# Minibinder replacements at the interface with a Wolbachia transposase

The target was an IS200/IS605 family transposase from Wolbachia.

Target sequence: MTEYDKGKHTVFYHRYHIVWITKYRYRVLTKAMKERIRTIIAEVSEEMGIKIENGVISSDHLHLFVVIPPHIAVSDFVQRAKGRSSRKVQQEFSELNKMYWGKRFWGRGYFSATSGDITDEVINEYINKHTDAHQPHSISSIRLE

Starting binder sequence: EVKKVKKYAKDLLEDIEDFYDDVKYEYSFTKDKKEKKIMKDIMKKLKDLKKMIEELASLNNEKEILKFIKKNFTEEEQEILKKDYNIHILQ

Computed backbone of the complex, before any changes:
């Protein structure tokens, strides 16, 4: 159960679907890398007071469903999550260090939409536009595929 | 071949700047001294890499480009150029 509208009358927590992809789209994420990315994203979310309702980390993209406090910008969360995960994964996995040294690990930008304005069809359209992956998402925490 | 190298250089320079900006942003709110040191080292390495790639981008001669890449890139990095960017002068 998510606590929104529990703050003040003028302050609402917002729920977002957030999607971003790897720069190269060729299934570069191993299981070990996905596990590390999951840990880093959980750390960033906790630091910012953001609750992750569920999510999926695939070989070429990531989809999160999050609850964000009213004074936190989605773009700040995404920048911290993408930046830290890119930095740390490239530092810790030597095969990425060789391939991605100096390069952006994640593709530019991200997709986000509020839960009130979006369907799974729109999210899947964005994903299909940038990848071949097509997976339904469960209500559980971040899954690794 | 010169065009392929300039495309690689342009793409990489954009990535370097984005990576640098992301690390600089994280640095601005990081308090742990060990993590700040790591980020500072990464930012310095990215600045050095940027200078090297800018020099590569300024070359307009295949022989100069080949010499530059052989001197400044590891064999693994050269393989990436061959495979991912179809830069055949490295064969």
């Amino acid at each position: 159960m998510t606590e929104y509208d529990k703050g003040k009358h003028t302050v609402f927590y917002h729920r977002y679907h957030i999607v971003w992809i790897t720069k190269y789209r060729y299934r570069v994420l191993t299981k070990a890398m996905k596990e590390r990315i999951r840990t880093i994203i959980a750390e960033v979310s906790e630091e910012m007071g953001i609750k992750i309702e569920n999510g999926v980390i695939s070989s070429d993209h990531l989809h999160l469903f999050v609850v964000i406090p009213p004074h936190i910008a989605v773009s700040d969360f995404v920048q911290r999550a993408k930046g830290r995960s890119s930095r740390k994964v490239q530092q810790e996995f030597s095969e990425l260090n060789k391939m991605y040294w100096g390069k952006r690990f994640w593709g530019r930008g991200y997709f986000s939409a509020t839960s009130g304005d979006i369907t799974d069809e729109v999210i899947n359209e964005y994903i299909n536009k940038h990848t071949d992956a097509h997976q339904p998402h469960s209500i559980s925490s971040i899954r690794l595929e | 071949e010169v065009k392929k190298v300039k495309k690689y250089a342009k793409d990489l320079l954009e990535d370097i700047e984005d990576f640098y900006d992301d690390v600089k942003y994280e640095y601005s709110f990081t308090k742990d001294k060990k993590e700040k040191k790591i980020m500072k080292d990464i930012m310095k390495k990215l600045k050095d890499l940027k200078k090297m790639i800018e020099e590569l981008a300024s070359l307009n001669n295949e022989k100069e480009i080949l010499k530059f890449i052989k001197k400044n890139f590891t064999e693994e990095e050269q393989e990436i150029l061959k495979k991912d960017y179809n830069i055949h002068i490295l064969q």

All structures were modeled, and every statement about binding is a prediction computed from those models rather than a measurement.

## Helix 1 and the neighboring helices

The first candidate, with binder replacements L12→F and K71→E, was expected to enhance affinity. In helix 1, L12 had touched the target's K103, and the larger ring also reached G102, plausibly covering more of that loop. Position 71 made no lasting contact either way. Although binder D15 lost a hydrogen bond to the target's R104 backbone, this candidate became the reference.

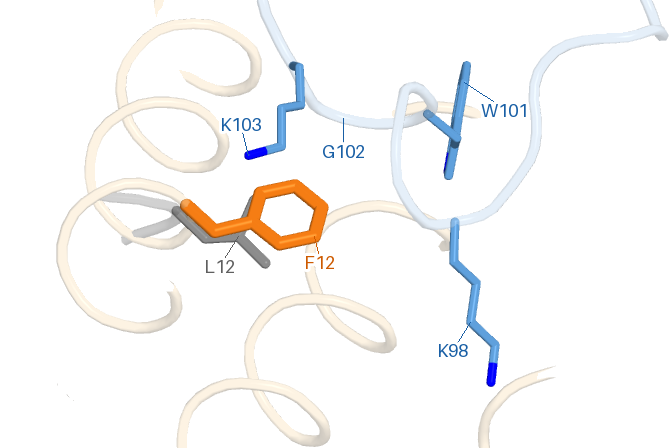
L12→F beside target W101, G102 and K103, with the old side chain gray, the new one orange and target residues blue. Here and below, any dashes link polar atoms that lie close in one sampled model; a bond that most other predictions lack is treated as absent in the text.

E35→Y with E77→M was expected to reduce affinity sharply. Binder E35, in helix 2, had formed salt bridges with target R87 and K88, while E77, in helix 4, lay against target K98 and M99. The candidate could not be placed reliably, perhaps because both acids had complemented a basic surface.

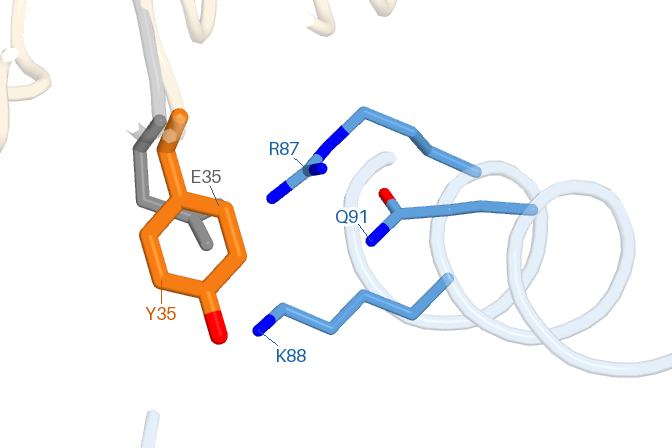
E35→Y, overlaid on the reference pose, near target R87, K88 and Q91.

For Y8→L and F19→L, predicted affinity fell. Binder Y8 had touched target M99, and F19 had nestled among target R87, Q90, W101 and G102. Leucine may have filled these spaces less well than a ring, although the model was too uncertain to show it.

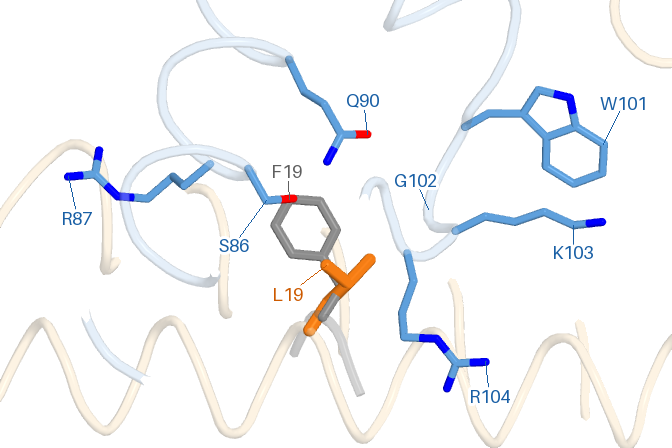
F19→L among target R87, Q90, W101 and G102.

Pairing D22→E with L49→I was also expected to reduce affinity. Binder D22 had sat against target G83 and formed a salt bridge with R104, and binder L49 had touched target W101. Both replacements preserved chemical character, so length or branching may have mattered, but no dependable pose emerged.

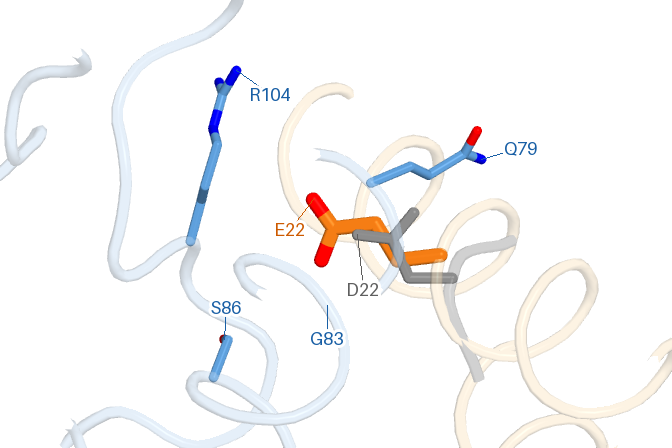
D22→E near target G83 and R104.

F73→Y with E77→R left expected affinity about the same. The ring at binder loop position 73 exchanged target M99 for W101. R77 also met W101 and hydrogen-bonded to the target's K98 backbone. Losses elsewhere, including the salt bridge from binder E35 to target K88, may have offset these gains, and the reference was retained.

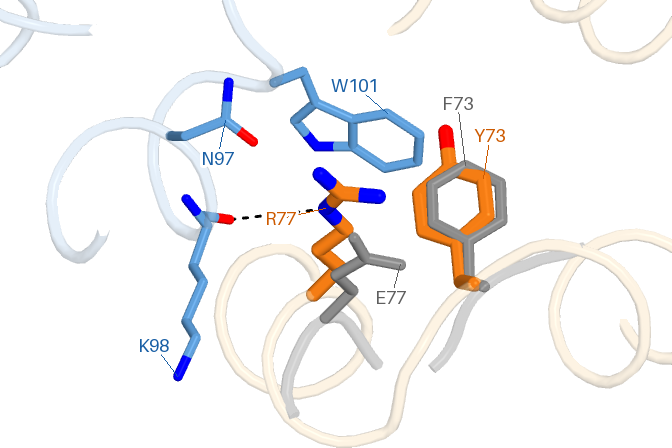
E77→R and F73→Y near target K98 and W101, with the old binder overlaid on the new pose.

## The length of helix 1 and the contacts of helix 4

A candidate combining E14→S, Y25→A, N72→W and Y85→M was expected to reduce affinity. It gave up binder E14's salt bridge to target R108 and the ring that Y25 had laid against target Q79 and R80. Binder Y85 had only grazed the target, and N72 had no persistent contact. With the pose uncertain, no single cause could be identified.

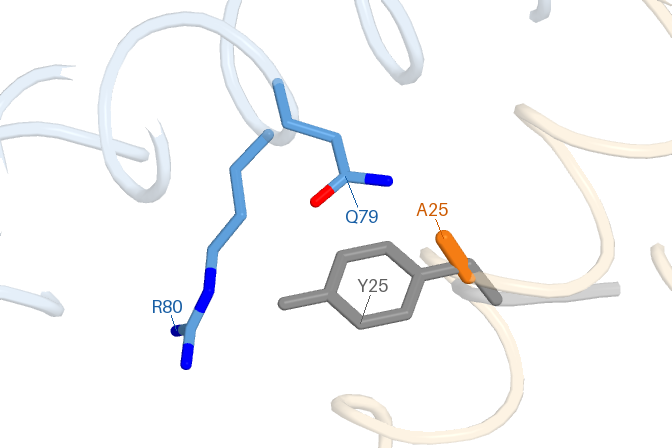
Y25→A beside target Q79 and R80.

A large drop in affinity was predicted for E14→G with E26→K. Binder E26 had formed salt bridges with target R84 and R87, so lysine probably introduced repulsion. Glycine removed the bridge to target R108 and may have loosened helix 1. The binding arrangement was unresolved.

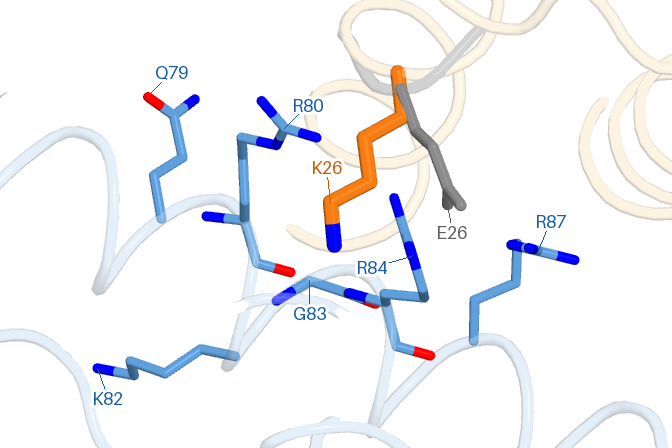
E26→K, overlaid on the reference pose, near target R84 and R87.

Together, E14→A, D22→S, E77→K and L81→R were expected to reduce affinity greatly. They removed the acids paired with target R108 and R104 and put positive charges where helix 4 had met target K98 and M99. So large a shift in charge probably suited this basic surface poorly, though the model offered no trustworthy contacts.

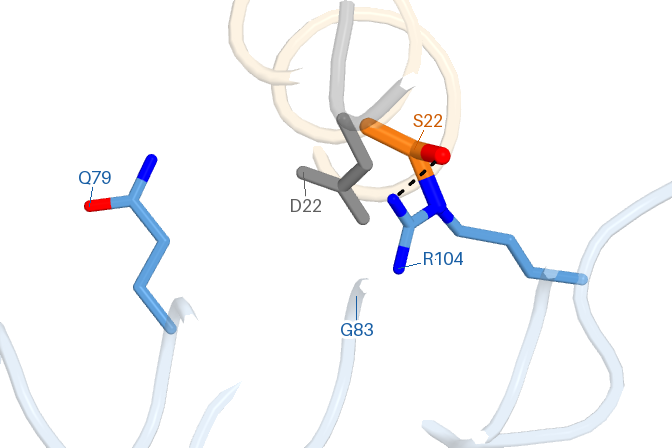
D22→S near target Q79, G83 and R104.

D11→N with I80→S was expected to leave affinity essentially unchanged. Binder D11 had only brushed target K23, and I80 had rested on target M99. Neither new side chain kept a steady contact, and binder E14 and E35 lost salt bridges to target R108 and K88. These contacts appeared dispensable here, but the candidate was not adopted.

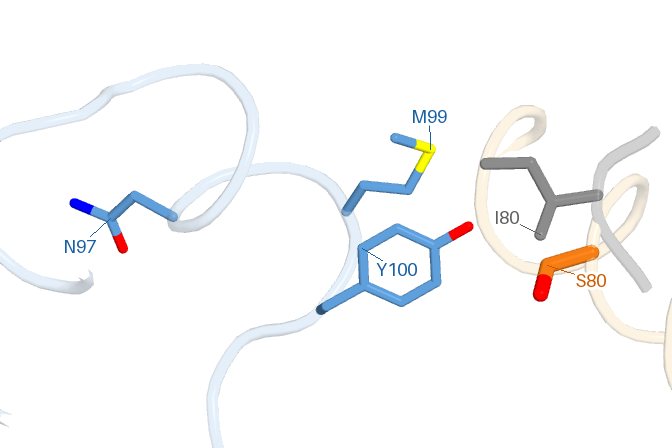
I80→S near target N97, M99 and Y100.

F29→R and D84→N were expected to enhance affinity, and both were carried forward. Binder N84 hydrogen-bonded to the target's M99 backbone, where the aspartate had made no stable contact; an amide can donate a hydrogen bond, whereas a carboxylate cannot. Binder R29 lay against target R80 as the phenylalanine had, despite their like charges. The new hydrogen bond may have helped, as may a salt bridge gained between binder D15 and target R108.

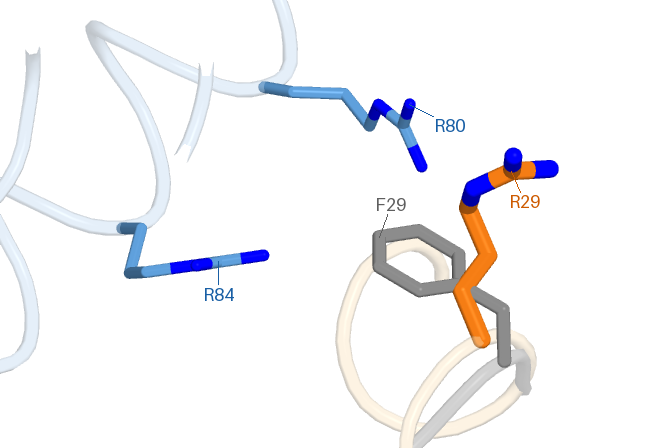
F29→R beside target R80 and R84.

## The face toward target R104 and R108

E14→Y with D22→S was expected to reduce affinity markedly. The binder lost the acids that had paired with target R108 and R104, which may explain why the model settled on no reliable arrangement.

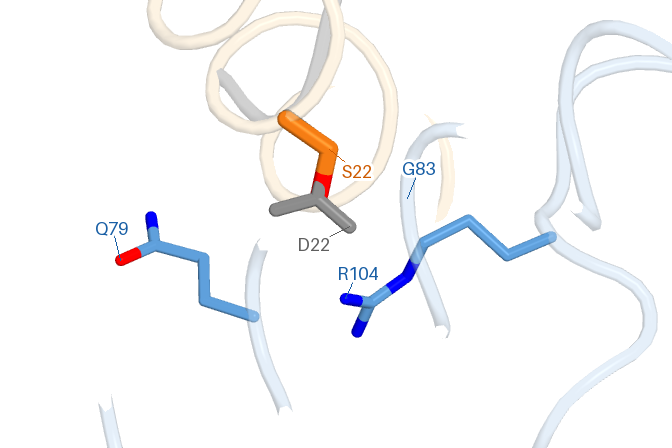
D22→S, overlaid on the reference pose, near target G83 and R104.

Combined with M52→L, E14→Y was expected to enhance affinity, and this candidate became the reference. Binder Y14 lay against target R108 in place of the salt bridge, consistent with the tendency of aromatic rings to associate with arginine. Position 52 made no sustained contact before or after. Tyrosine was evidently acceptable, which pointed toward D22→S in the preceding loss, although L52 may have contributed indirectly.

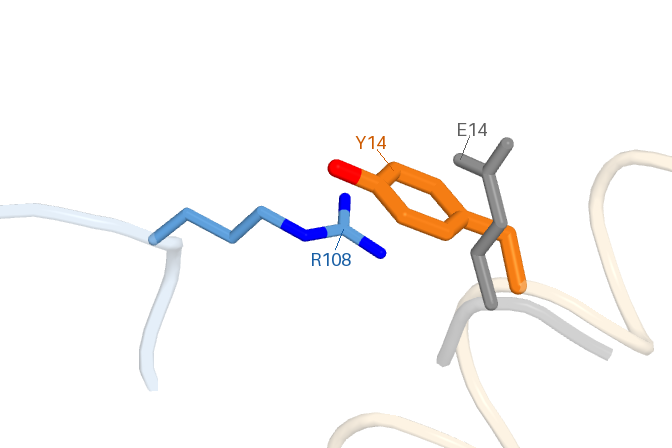
E14→Y beside target R108.

Predicted affinity dropped steeply with D21→E and D22→S. Binder D21 had not steadily engaged the target, so the loss of D22's salt bridge to target R104 was the likelier cause in this background. The pose was too doubtful to confirm it.

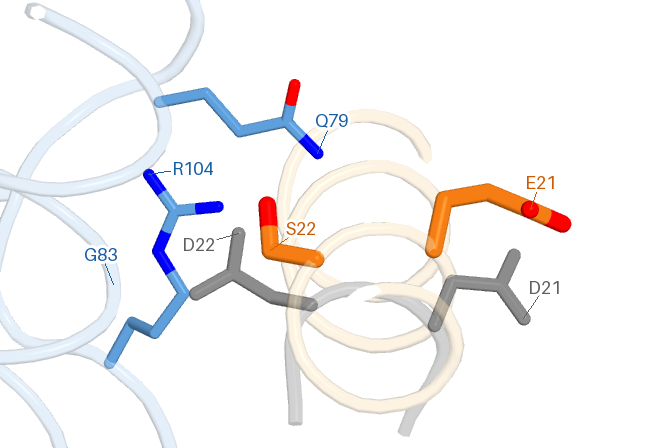
D22→S and D21→E near target Q79, G83 and R104.

D18→A with Y25→F was likewise expected to reduce affinity severely. Binder D18 had bridged target R104 and R108, which alanine could not do, whereas phenylalanine preserved the ring that had touched target Q79. The missing acid seemed the stronger explanation, but the candidate's placement was unreliable.

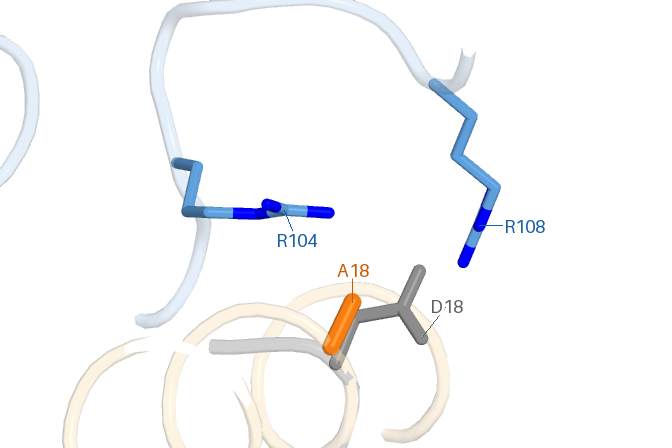
D18→A, overlaid on the reference pose, near target R104 and R108.

## Contacts around target R80, W101 and R104

R29→H with L81→M was expected to reduce affinity. Histidine still touched target R80, without the like-charge pairing, and methionine touched target W101 as leucine had. The contacts did not explain the decline.

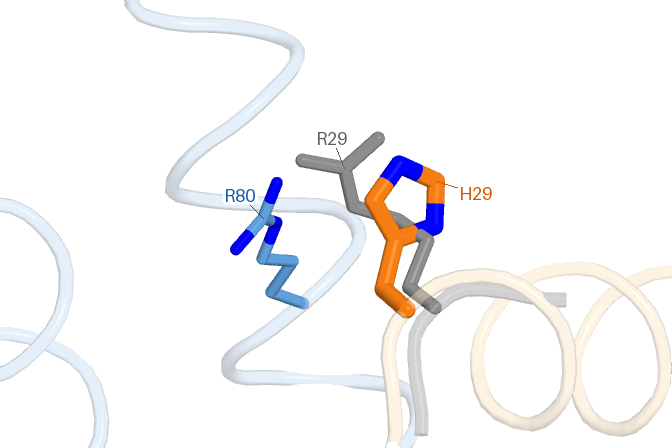
R29→H beside target R80.

For Y14→F and E77→D, the expected reduction in affinity was large. Binder Y14 had rested against target R108, and E77 against target W101. The shorter aspartate may have fallen short of the tryptophan, or the tyrosine hydroxyl may have mattered; the uncertain model could not distinguish these possibilities.

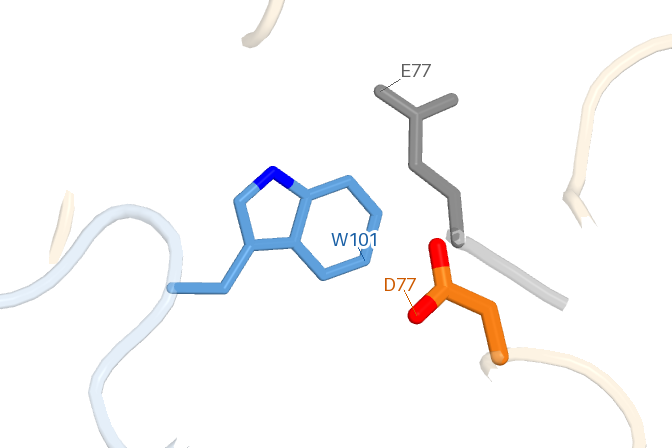
E77→D, overlaid on the reference pose, near target W101.

The combination of F19→Y, D22→E, R29→K and E35→M was expected to reduce affinity substantially. It added a hydroxyl where binder F19 met target G102, K103 and R104, lengthened the acid facing R104, and altered the base beside target R80. It also removed binder E35's salt bridge to target R87. Any of these could have contributed, and no credible pose was obtained.

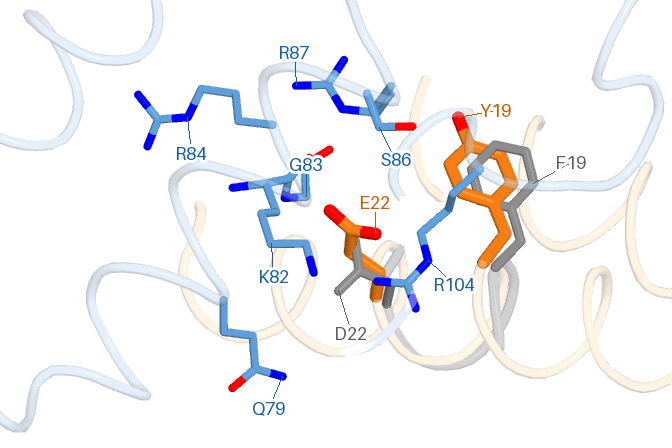
F19→Y and D22→E, overlaid on the reference pose, near target R87 and R104.

D22→S, I38→E, F68→H and I69→L together were expected to enhance affinity greatly, and all were retained. Binder S22 stayed against target R104, with a hydrogen bond replacing the salt bridge. E38 only skimmed target R87, and positions 68 and 69, in helix 3, had no steady target contact. Binder E35 regained its salt bridge to target K88, and D15 and D18 settled against target K23 and R108, respectively.

Because D22→S had appeared in earlier predicted losses, its effect seemed to depend on its partners. E38 may have restored the lost negative charge, or helix 3 may have adjusted the fold, but neither effect was isolated.

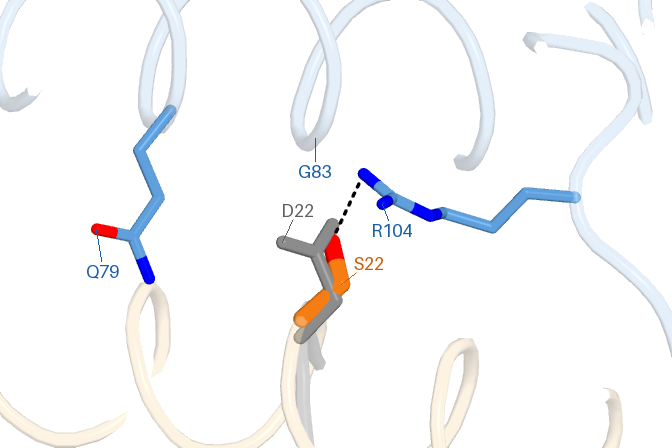
D22→S near target Q79, G83 and R104.

## The final interface

This last candidate was the best overall, with a confidently modeled interface and a predicted affinity far above that of the starting binder. It carried L12→F, E14→Y, D22→S, F29→R, I38→E, M52→L, F68→H, I69→L, K71→E and D84→N.

Final binder sequence: EVKKVKKYAKDFLYDIEDFYDSVKYEYSRTKDKKEKKEMKDIMKKLKDLKKLIEELASLNNEKEILKHLKENFTEEEQEILKKNYNIHILQ

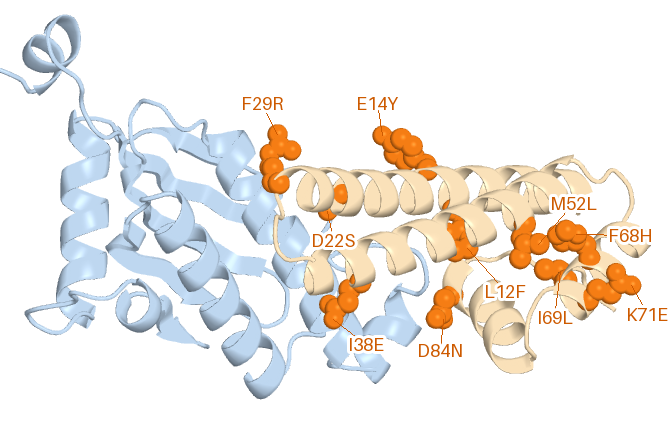
The final complex, with the target pale blue, the binder pale orange and side chains that differ from the start shown as orange spheres.

The predictions favored a binder that met the target's basic residues with well-placed acids: D15 for target K23 and K103, D18 for R104 and R108, E26 for R87, and E35 for R87 and K88. They also favored aromatic rings on helix 1, with binder F12 and F19 against the target loop from W101 to R104, Y14 against R108, and Y25 against Q79 and R80. Target W101 was surrounded by largely nonpolar surface from binder L49, F73, I80, L81 and Y85, along with E77.

Binder position 22 suited a short polar side chain facing target R104, with serine favored only alongside the replacements at 38, 68 and 69. Arginine was tolerated at binder position 29 despite its like-charged neighbor. The predictions argued against removing or reversing the binder's charges at 18, 26 and 35, placing glutamate at 22, or replacing F19 with leucine or tyrosine. Each of these cautions rested on replacements tested in combination.